# Exploring a minibinder for an SH3b domain-containing protein

Target, an SH3b domain-containing protein from Alphaproteobacteria: MKRPWAHLACAMLIVAAGGSADAQSGKRVPYWASLAKGEARMRVGPSLDYPASWIYQRRDLPLKVVEVYSNWRKVEDPDGTQGWMHVRLLKDEPTAIVRGGIADMRERPSTGAKLLYRLEPGVVGRVSGCSDGWCSVAVGNQRGYVPAQSLWGAIQ

Starting binder, 65 residues: MILEVPADLSISEAVKVAFEQFKEKYRKKHPEATDEEVKFEFEYRMDQHWDDIVPGWTRIVIEDD

Backbone model:
């Protein structure tokens, strides 16, 4: 007569979180960043030896950091283009870009709220928070609520 | 700061030559800088001058402190 032994050994299962840690930001990839400069080169590889593939001329452009190597970060832009940037070209300020069509900015986080502005695709704003499908967004001196589905960037 | 790089070097060779000159000049002003800090500042400042590194360059002007 054999009895099954369910021996629950208290083995510490270390669930490795996906992605690499970035010591300079204190975050694990992927994480959101934004452009700190009004001009930034994206390179095909993580050093000066690699040529630039793109030059970005949009301060605050939201970028997703997907890989870390030394002082370099692999980022993904709003169009899904990936490449490498020096880490000082990036900042932690949460931003988002209007994508997929004109986005309504409203006084309150509701479709029935007063319409303040209509935002063209490609408009970038600073995000102070998102809840229930709405983000509080500042564009220049104007602030309001924008549907999260109209945005790409630091909205989570 | 002015870095002088021989013409007709490959990009990789030009970067190495520029780095040794940058390191020497940077440490005169920042004698306490670690190798990591020197590399960080070189990469950042030269990245803003990517077109200045292409073959044919002999002088590279970068921002000083």
């Amino acid at each position: 007569m054999k009895r099954p032994w369910a021996h629950l050994a208290c083995a510490m299962l270390i669930v490795a979180a996906g992605g690499s840690a970035d010591a300079q930001s204190g975050k694990r990839v992927p994480y959101w960043a934004s452009l700190a400069k009004g001009e930034a080169r994206m390179r095909v590889g993580p050093s000066l030896d690699y040529p630039a593939s793109w030059i970005y001329q949009r301060r605050d452009l939201p970028l997703k950091v997907v890989e870390v190597y030394s002082n370099w970060r692999k980022v993904e832009d709003p169009d899904g283009t990936q490449g490498w940037m020096h880490v000082r070209l990036l900042k932690d300020e949460p931003t988002a870009i209007v994508r997929g069509g004109i986005a309504d900015m409203r006084e309150r986080p509701s479709t029935g709220a007063k319409l303040l502005y209509r935002l063209e695709p490609g408009v970038v704003g600073r995000v102070s928070g998102c809840s229930d499908g709405w983000c509080s967004v500042a564009v220049g001196n104007q602030r309001g609520y924008v549907p999260a589905q109209s945005l790409w960037g630091a909205i989570q | 700061m002015i870095l002088e790089v021989p013409a007709d070097l490959s990009i990789s060779e030009a970067v190495k030559v520029a780095f040794e000159q940058f390191k020497e000049k940077y440490r005169k002003k920042h004698p306490e800088a670690t190798d990591e800090e020197v590399k960080f500042e070189f990469e950042y400042r030269m990245d803003q001058h990517w077109d200045d590194i292409v073959p044919g360059w002999t002088r590279i002007v970068i921002e000083d402190d």

The target's site combines basic residues (Lys37, Arg41, Arg43, Arg88) with nonpolar surfaces (Leu48, Trp72, Val87). The binder meets it mainly through helix 2, helped by helix 1 and a loop.

Every structure and binding outcome here is a computed prediction, not a measurement. Each round changes the baseline, the best binder so far, and only changes that rank better are kept. Residues are the binder's unless marked as the target's.

## Round 1

Q: Glu41, in helix 2, forms a salt bridge with target Arg88. What does Glu41Gln do?

A: It ranks worse, and the binder cannot be placed with confidence. Glutamine has similar reach but no charge, so losing the salt bridge is the likely cause.

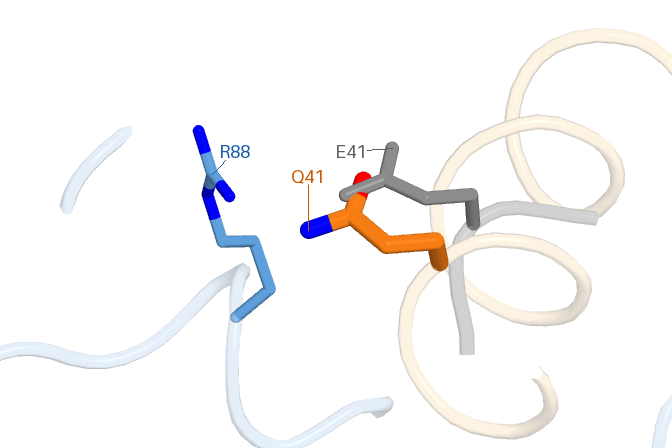
Glu41Gln by target Arg88, with the old side chain gray, the new one orange and the target blue. The close-ups each come from a single predicted structure, whose polar contacts are dashed; only those that persist from model to model count as bonds in the text.

## Round 2

Q: Glu43, in helix 2, hydrogen-bonds to target Asn71 and Trp72 and rests against the latter. How does Glu43Leu fare?

A: It is predicted to bind far worse, with no reliable placement. Leucine's side chain cannot hydrogen-bond, which probably leaves these partners unsatisfied.

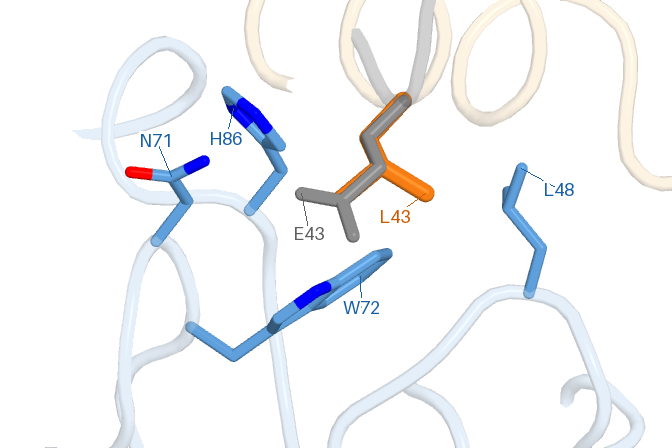
Glu43Leu on the earlier pose, with target Leu48, Asn71, Trp72 and His86.

## Round 3

Q: Lys39, in helix 2, hydrogen-bonds to target Ser70, while loop residue His49 has no lasting target contact. What follows from Lys39Ser with His49Ala?

A: The pair ranks better and enters the baseline. Ser39 loses the hydrogen bond, and Ala49 just brushes target Arg41. These contacts do not explain the gain, and neither change can be credited alone.

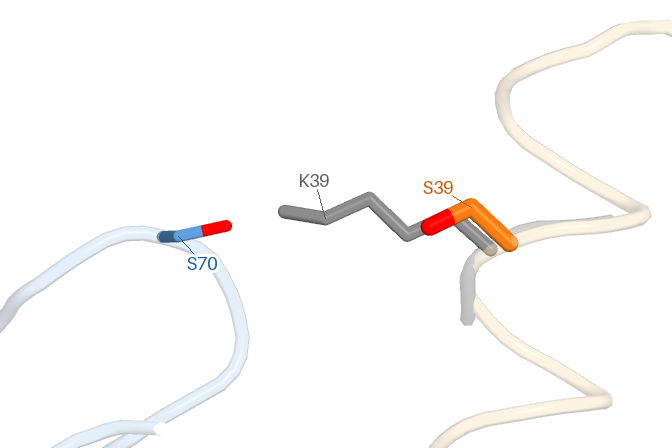
Lys39Ser by target Ser70.

## Round 4

Q: Ser12, in helix 1, grazes target Asp49, and Phe42, in helix 2, lies against target Leu48. What about Ser12Asp with Phe42Ile?

A: The design ranks far worse, and its position is uncertain. Asp12 may repel target Asp49, or branched isoleucine may fit target Leu48 poorly; the effects cannot be separated.

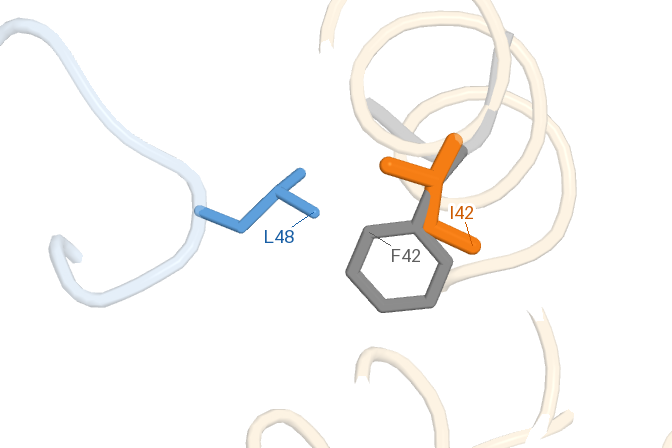
Phe42Ile by target Leu48.

## Round 5

Q: What if Phe42Leu alone alters that contact with target Leu48?

A: Predicted binding diminishes sharply, leaving no dependable pose. Leucine is hydrophobic and suits helices, so the broad ring of phenylalanine seems to be what matters.

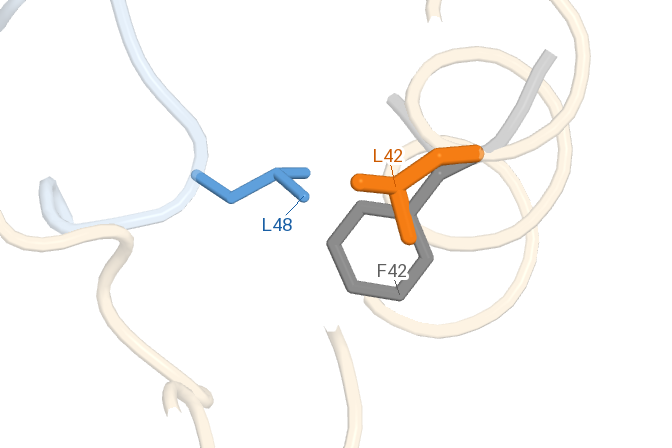
Phe42Leu on the earlier pose, with target Leu48.

## Round 6

Q: Asp47, in helix 2, has a salt bridge to target Arg43, a backbone hydrogen bond with target Arg41 and contact with target Trp72. Ser12 skims target Asp49. How does Ser12His with Asp47Leu rank?

A: It ranks far worse, without a trustworthy interface. Removing the charge beside target Arg43 is a plausible cause, though the bulkier His12 may contribute.

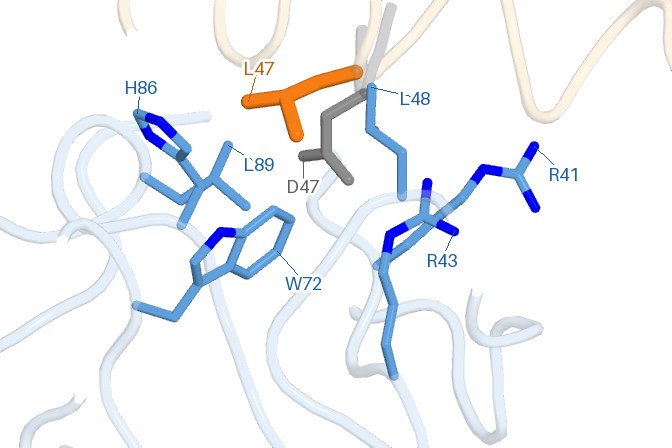
Asp47Leu amid target residues including Arg41, Arg43 and Trp72.

## Round 7

Q: What happens when Asp47Gly removes the side chain that meets target Arg43 and Trp72?

A: The variant is predicted to bind far worse, and its contacts are unresolved. Glycine gives up the salt bridge and side-chain packing, and its flexibility may also loosen the helix.

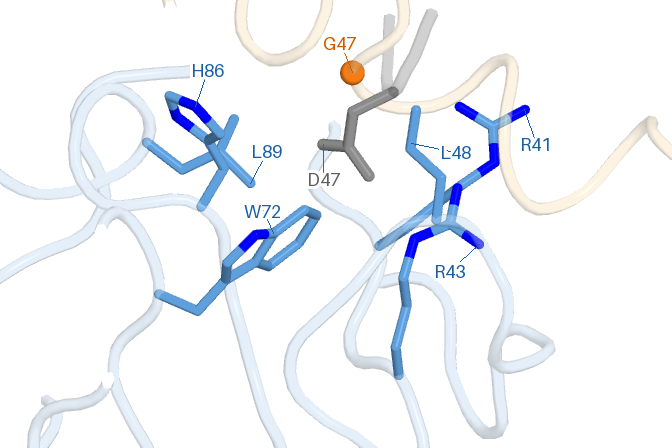
Asp47Gly on the earlier pose, near target Arg41, Arg43 and Trp72.

## Round 8

Q: Asp47Gln offers target Arg43 a longer, neutral, polar partner in place of the acid. What results?

A: It ranks far worse, with no convincing placement. Polarity alone appears insufficient: all the variants here point to a need for aspartate's charge, its compact shape, or both.

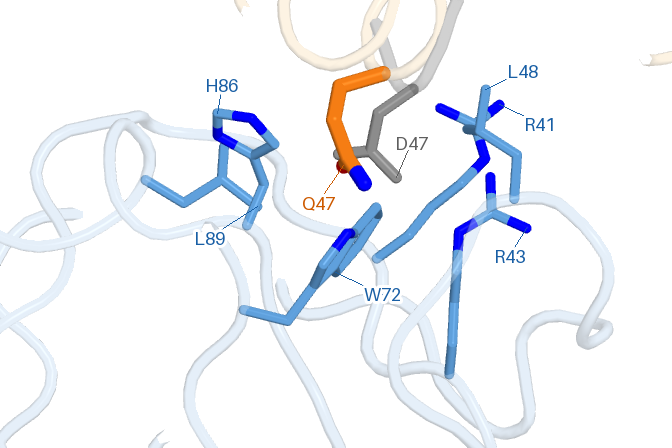
Asp47Gln on the earlier pose, near target Arg41, Arg43 and Trp72.

## Round 9

Q: Gln48, at the end of helix 2, lightly touches target Arg41 and Leu89. What does Gln48Asn do?

A: It is predicted to diminish binding. Asn48 still grazes target Arg41 but no longer reaches target Leu89, suggesting that glutamine's extra length is useful.

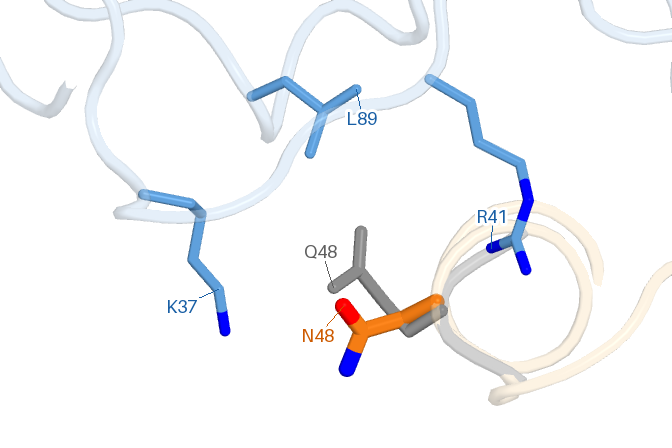
Gln48Asn with target Lys37, Arg41 and Leu89.

## Round 10

Q: In this baseline, Glu43 hydrogen-bonds to target Asn71 and leans on target Trp72. How does Glu43Phe compare?

A: It ranks far worse, and no clear binding mode emerges. A ring could in principle stack on tryptophan, but, as with leucine, nonpolar bulk seems a poor substitute for glutamate's hydrogen bonding.

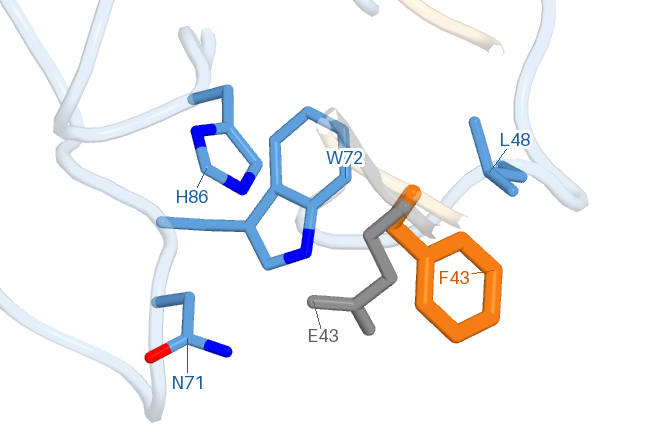
Glu43Phe on the earlier pose, with target Leu48, Asn71, Trp72 and His86.

## Round 11

Q: Phe42 sits against target Leu48. What is the effect of Phe42Val?

A: Predicted binding is far worse, and the pose is doubtful. Valine is short and less suited to helices. With the leucine and isoleucine variants, it suggests that an aliphatic side chain cannot replace this ring.

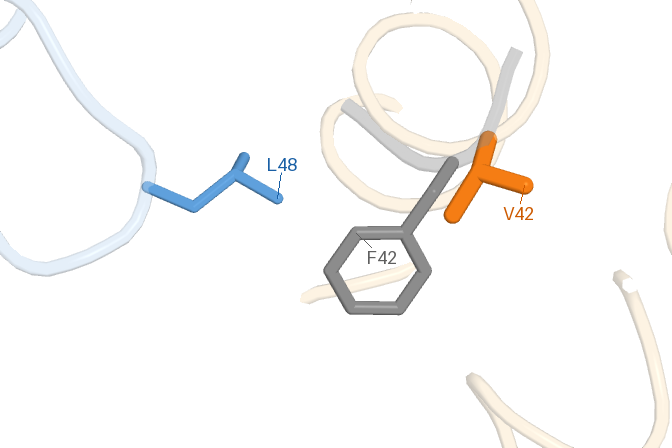
Phe42Val by target Leu48.

## Round 12

Q: Tyr44, in helix 2, hydrogen-bonds to target Lys37 and nestles against target His86 and Arg88. What about Tyr44Arg?

A: The change is predicted to diminish binding greatly, and the new contacts cannot be read reliably. Arginine probably sacrifices ring packing while bringing positive charge into an already basic patch.

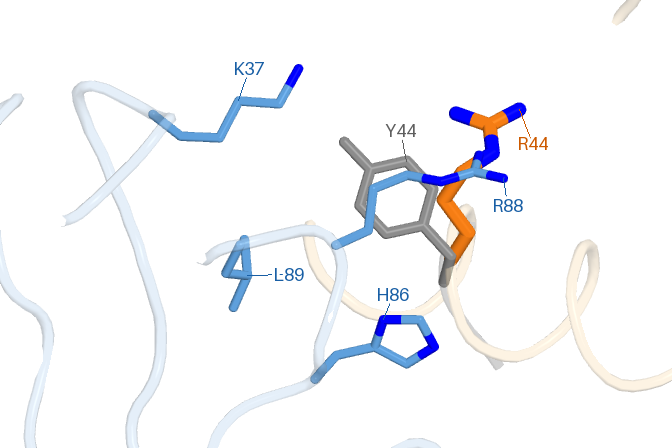
Tyr44Arg on the earlier pose, with target Lys37, His86, Arg88 and Leu89.

## Round 13

Q: Ile11, in helix 1, makes only glancing contact with target Asp49. How does Ile11Arg fare?

A: It is predicted to boost binding and joins the baseline. Arg11 lies against target Asp49 and Pro51. Its longer reach, perhaps aided by attraction to the aspartate, seems to outweigh the like charge of nearby target Arg43.

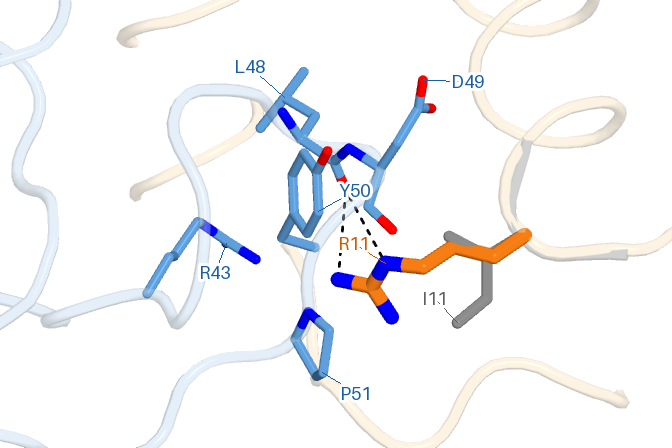
Ile11Arg with target Arg43, Leu48, Asp49, Tyr50 and Pro51.

## Round 14

Q: Gln48 now brushes target Glu39, Arg41 and Leu89. What comes of Gln48Lys?

A: It ranks far worse, although Lys48 makes a backbone hydrogen bond with target Arg41 and Asp51 gains a salt bridge to target Arg43. Those contacts do not explain the drop; repulsion between lysine and target Arg41 is one possibility.

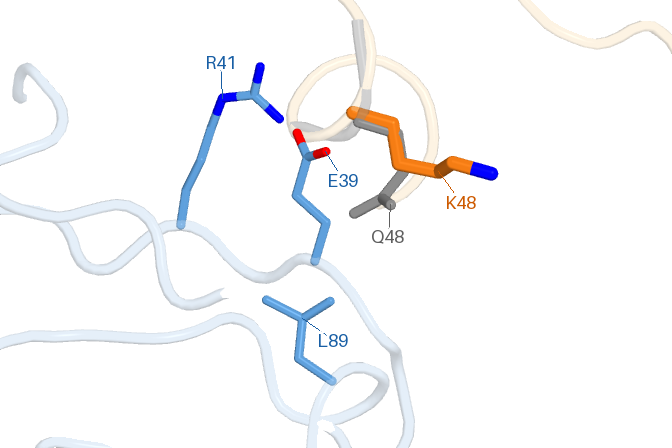
Gln48Lys with target Glu39, Arg41 and Leu89.

## Round 15

Q: In the loop, Trp50 skims target Arg41 and Arg43, while Asp52 has no consistent target partner. What do Trp50Phe and Asp52Glu do together?

A: The ranking is about the same, so the baseline stays. Neither new residue steadily engages the target, which may be why these conservative changes are tolerated.

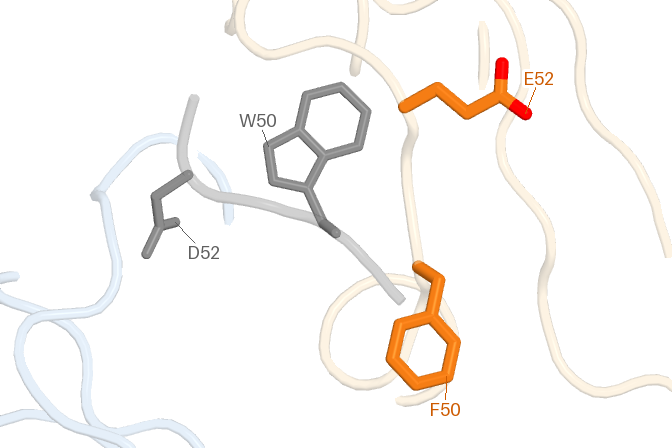
Trp50Phe and Asp52Glu, with the old binder laid onto the new pose and no target residue close enough to draw.

## Round 16

Q: Phe40, in helix 2, fits against target Asn71, His86, Val87 and Arg88, while Asp52 remains unengaged. How does Phe40Ser with Asp52Met rank?

A: The pair ranks far worse. Ser40 keeps only a faint touch on target Asn71, and Met52 finds no stable partner. Losing the ring's broad packing is the likelier cause, though it is not tested alone.

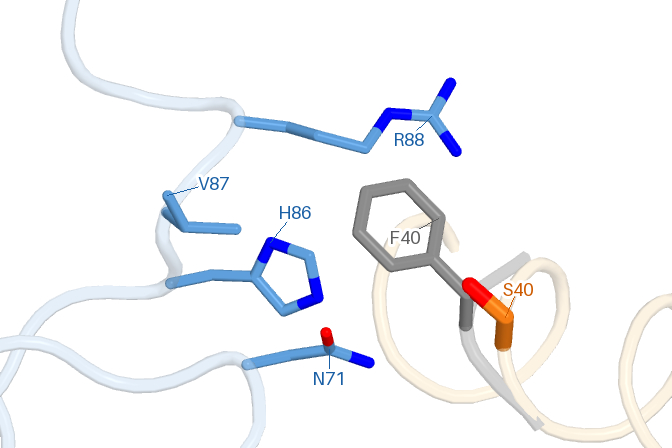
Phe40Ser with target Asn71, His86, Val87 and Arg88.

## Round 17

Q: Glu41 pairs with target Arg88, and Asp52 has no regular contact. What about Glu41Asp with Asp52Asn?

A: This design is predicted to bind far worse. Asp41 keeps the salt bridge and Asn52 stays unengaged, so the contacts offer no explanation. A shorter acid might strain the fit, or losing the loop's charge at Asp52 might weaken attraction to this basic site.

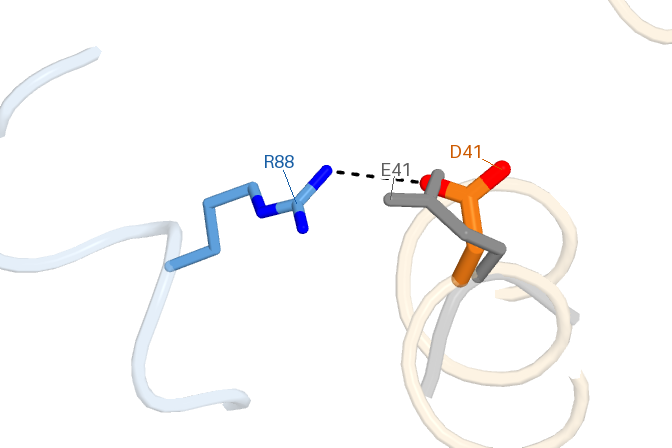
Glu41Asp by target Arg88.

## Round 18

Q: Trp50 has only slight contact with target Arg41 and Arg43. What does Trp50Lys do?

A: It ranks better and is kept. Lys50 and Ala49 make backbone hydrogen bonds with target Arg41, while Asp52 rests against that arginine and forms a salt bridge with target Arg43. Replacing the bulky ring may let the loop settle closer, which the phenylalanine variant apparently does not.

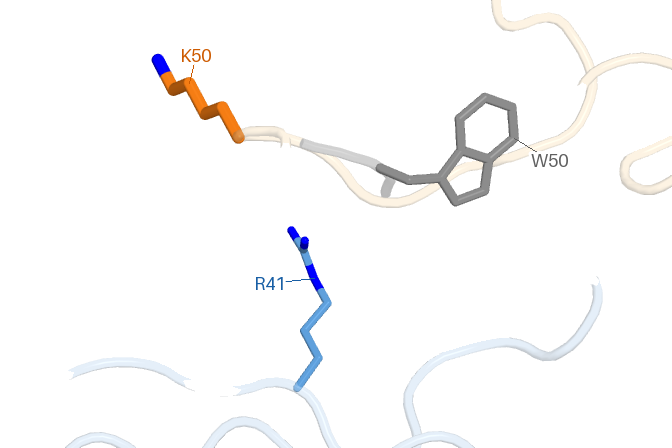
Trp50Lys by target Arg41, with the old binder laid onto the new pose.

## What this target wants

The best design carries Ile11Arg, Lys39Ser, His49Ala and Trp50Lys. It ranks far better than the start, with a confidently predicted interface.

Final sequence: MILEVPADLSRSEAVKVAFEQFKEKYRKKHPEATDEEVSFEFEYRMDQAKDDIVPGWTRIVIEDD

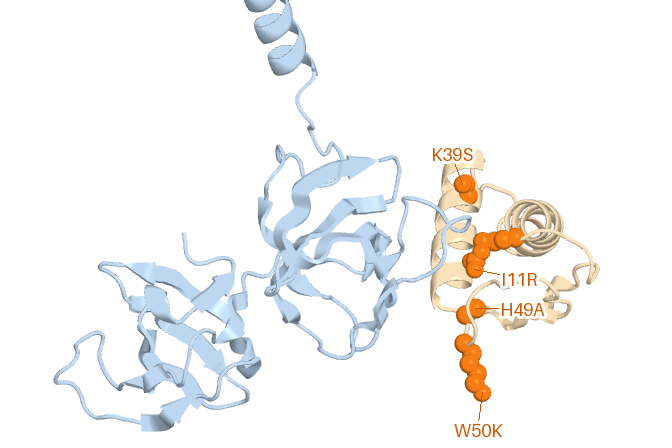
The final complex, with the target pale blue, the binder pale orange and the changed side chains as orange spheres.

The predictions favor keeping the core of helix 2. That means aromatic rings at Phe40 and Tyr44 against target His86 and Arg88, and at Phe42, which joins Val15 and Met46 around target Leu48. It also means well-placed acids: Glu41 for target Arg88, Glu43 for target Asn71 and Trp72, and Asp47 for target Arg43. Glutamine is preferred to asparagine or lysine at binder position 48.

Predicted gains lie around this core, in an Arg11 that reaches target Asp49 and Pro51 and a less bulky loop that forms backbone hydrogen bonds with target Arg41. The predictions argue against replacing the core's rings, neutralizing its acids, or adding positive charge at binder positions 44 and 48, even though they favor basic residues at positions 11 and 50.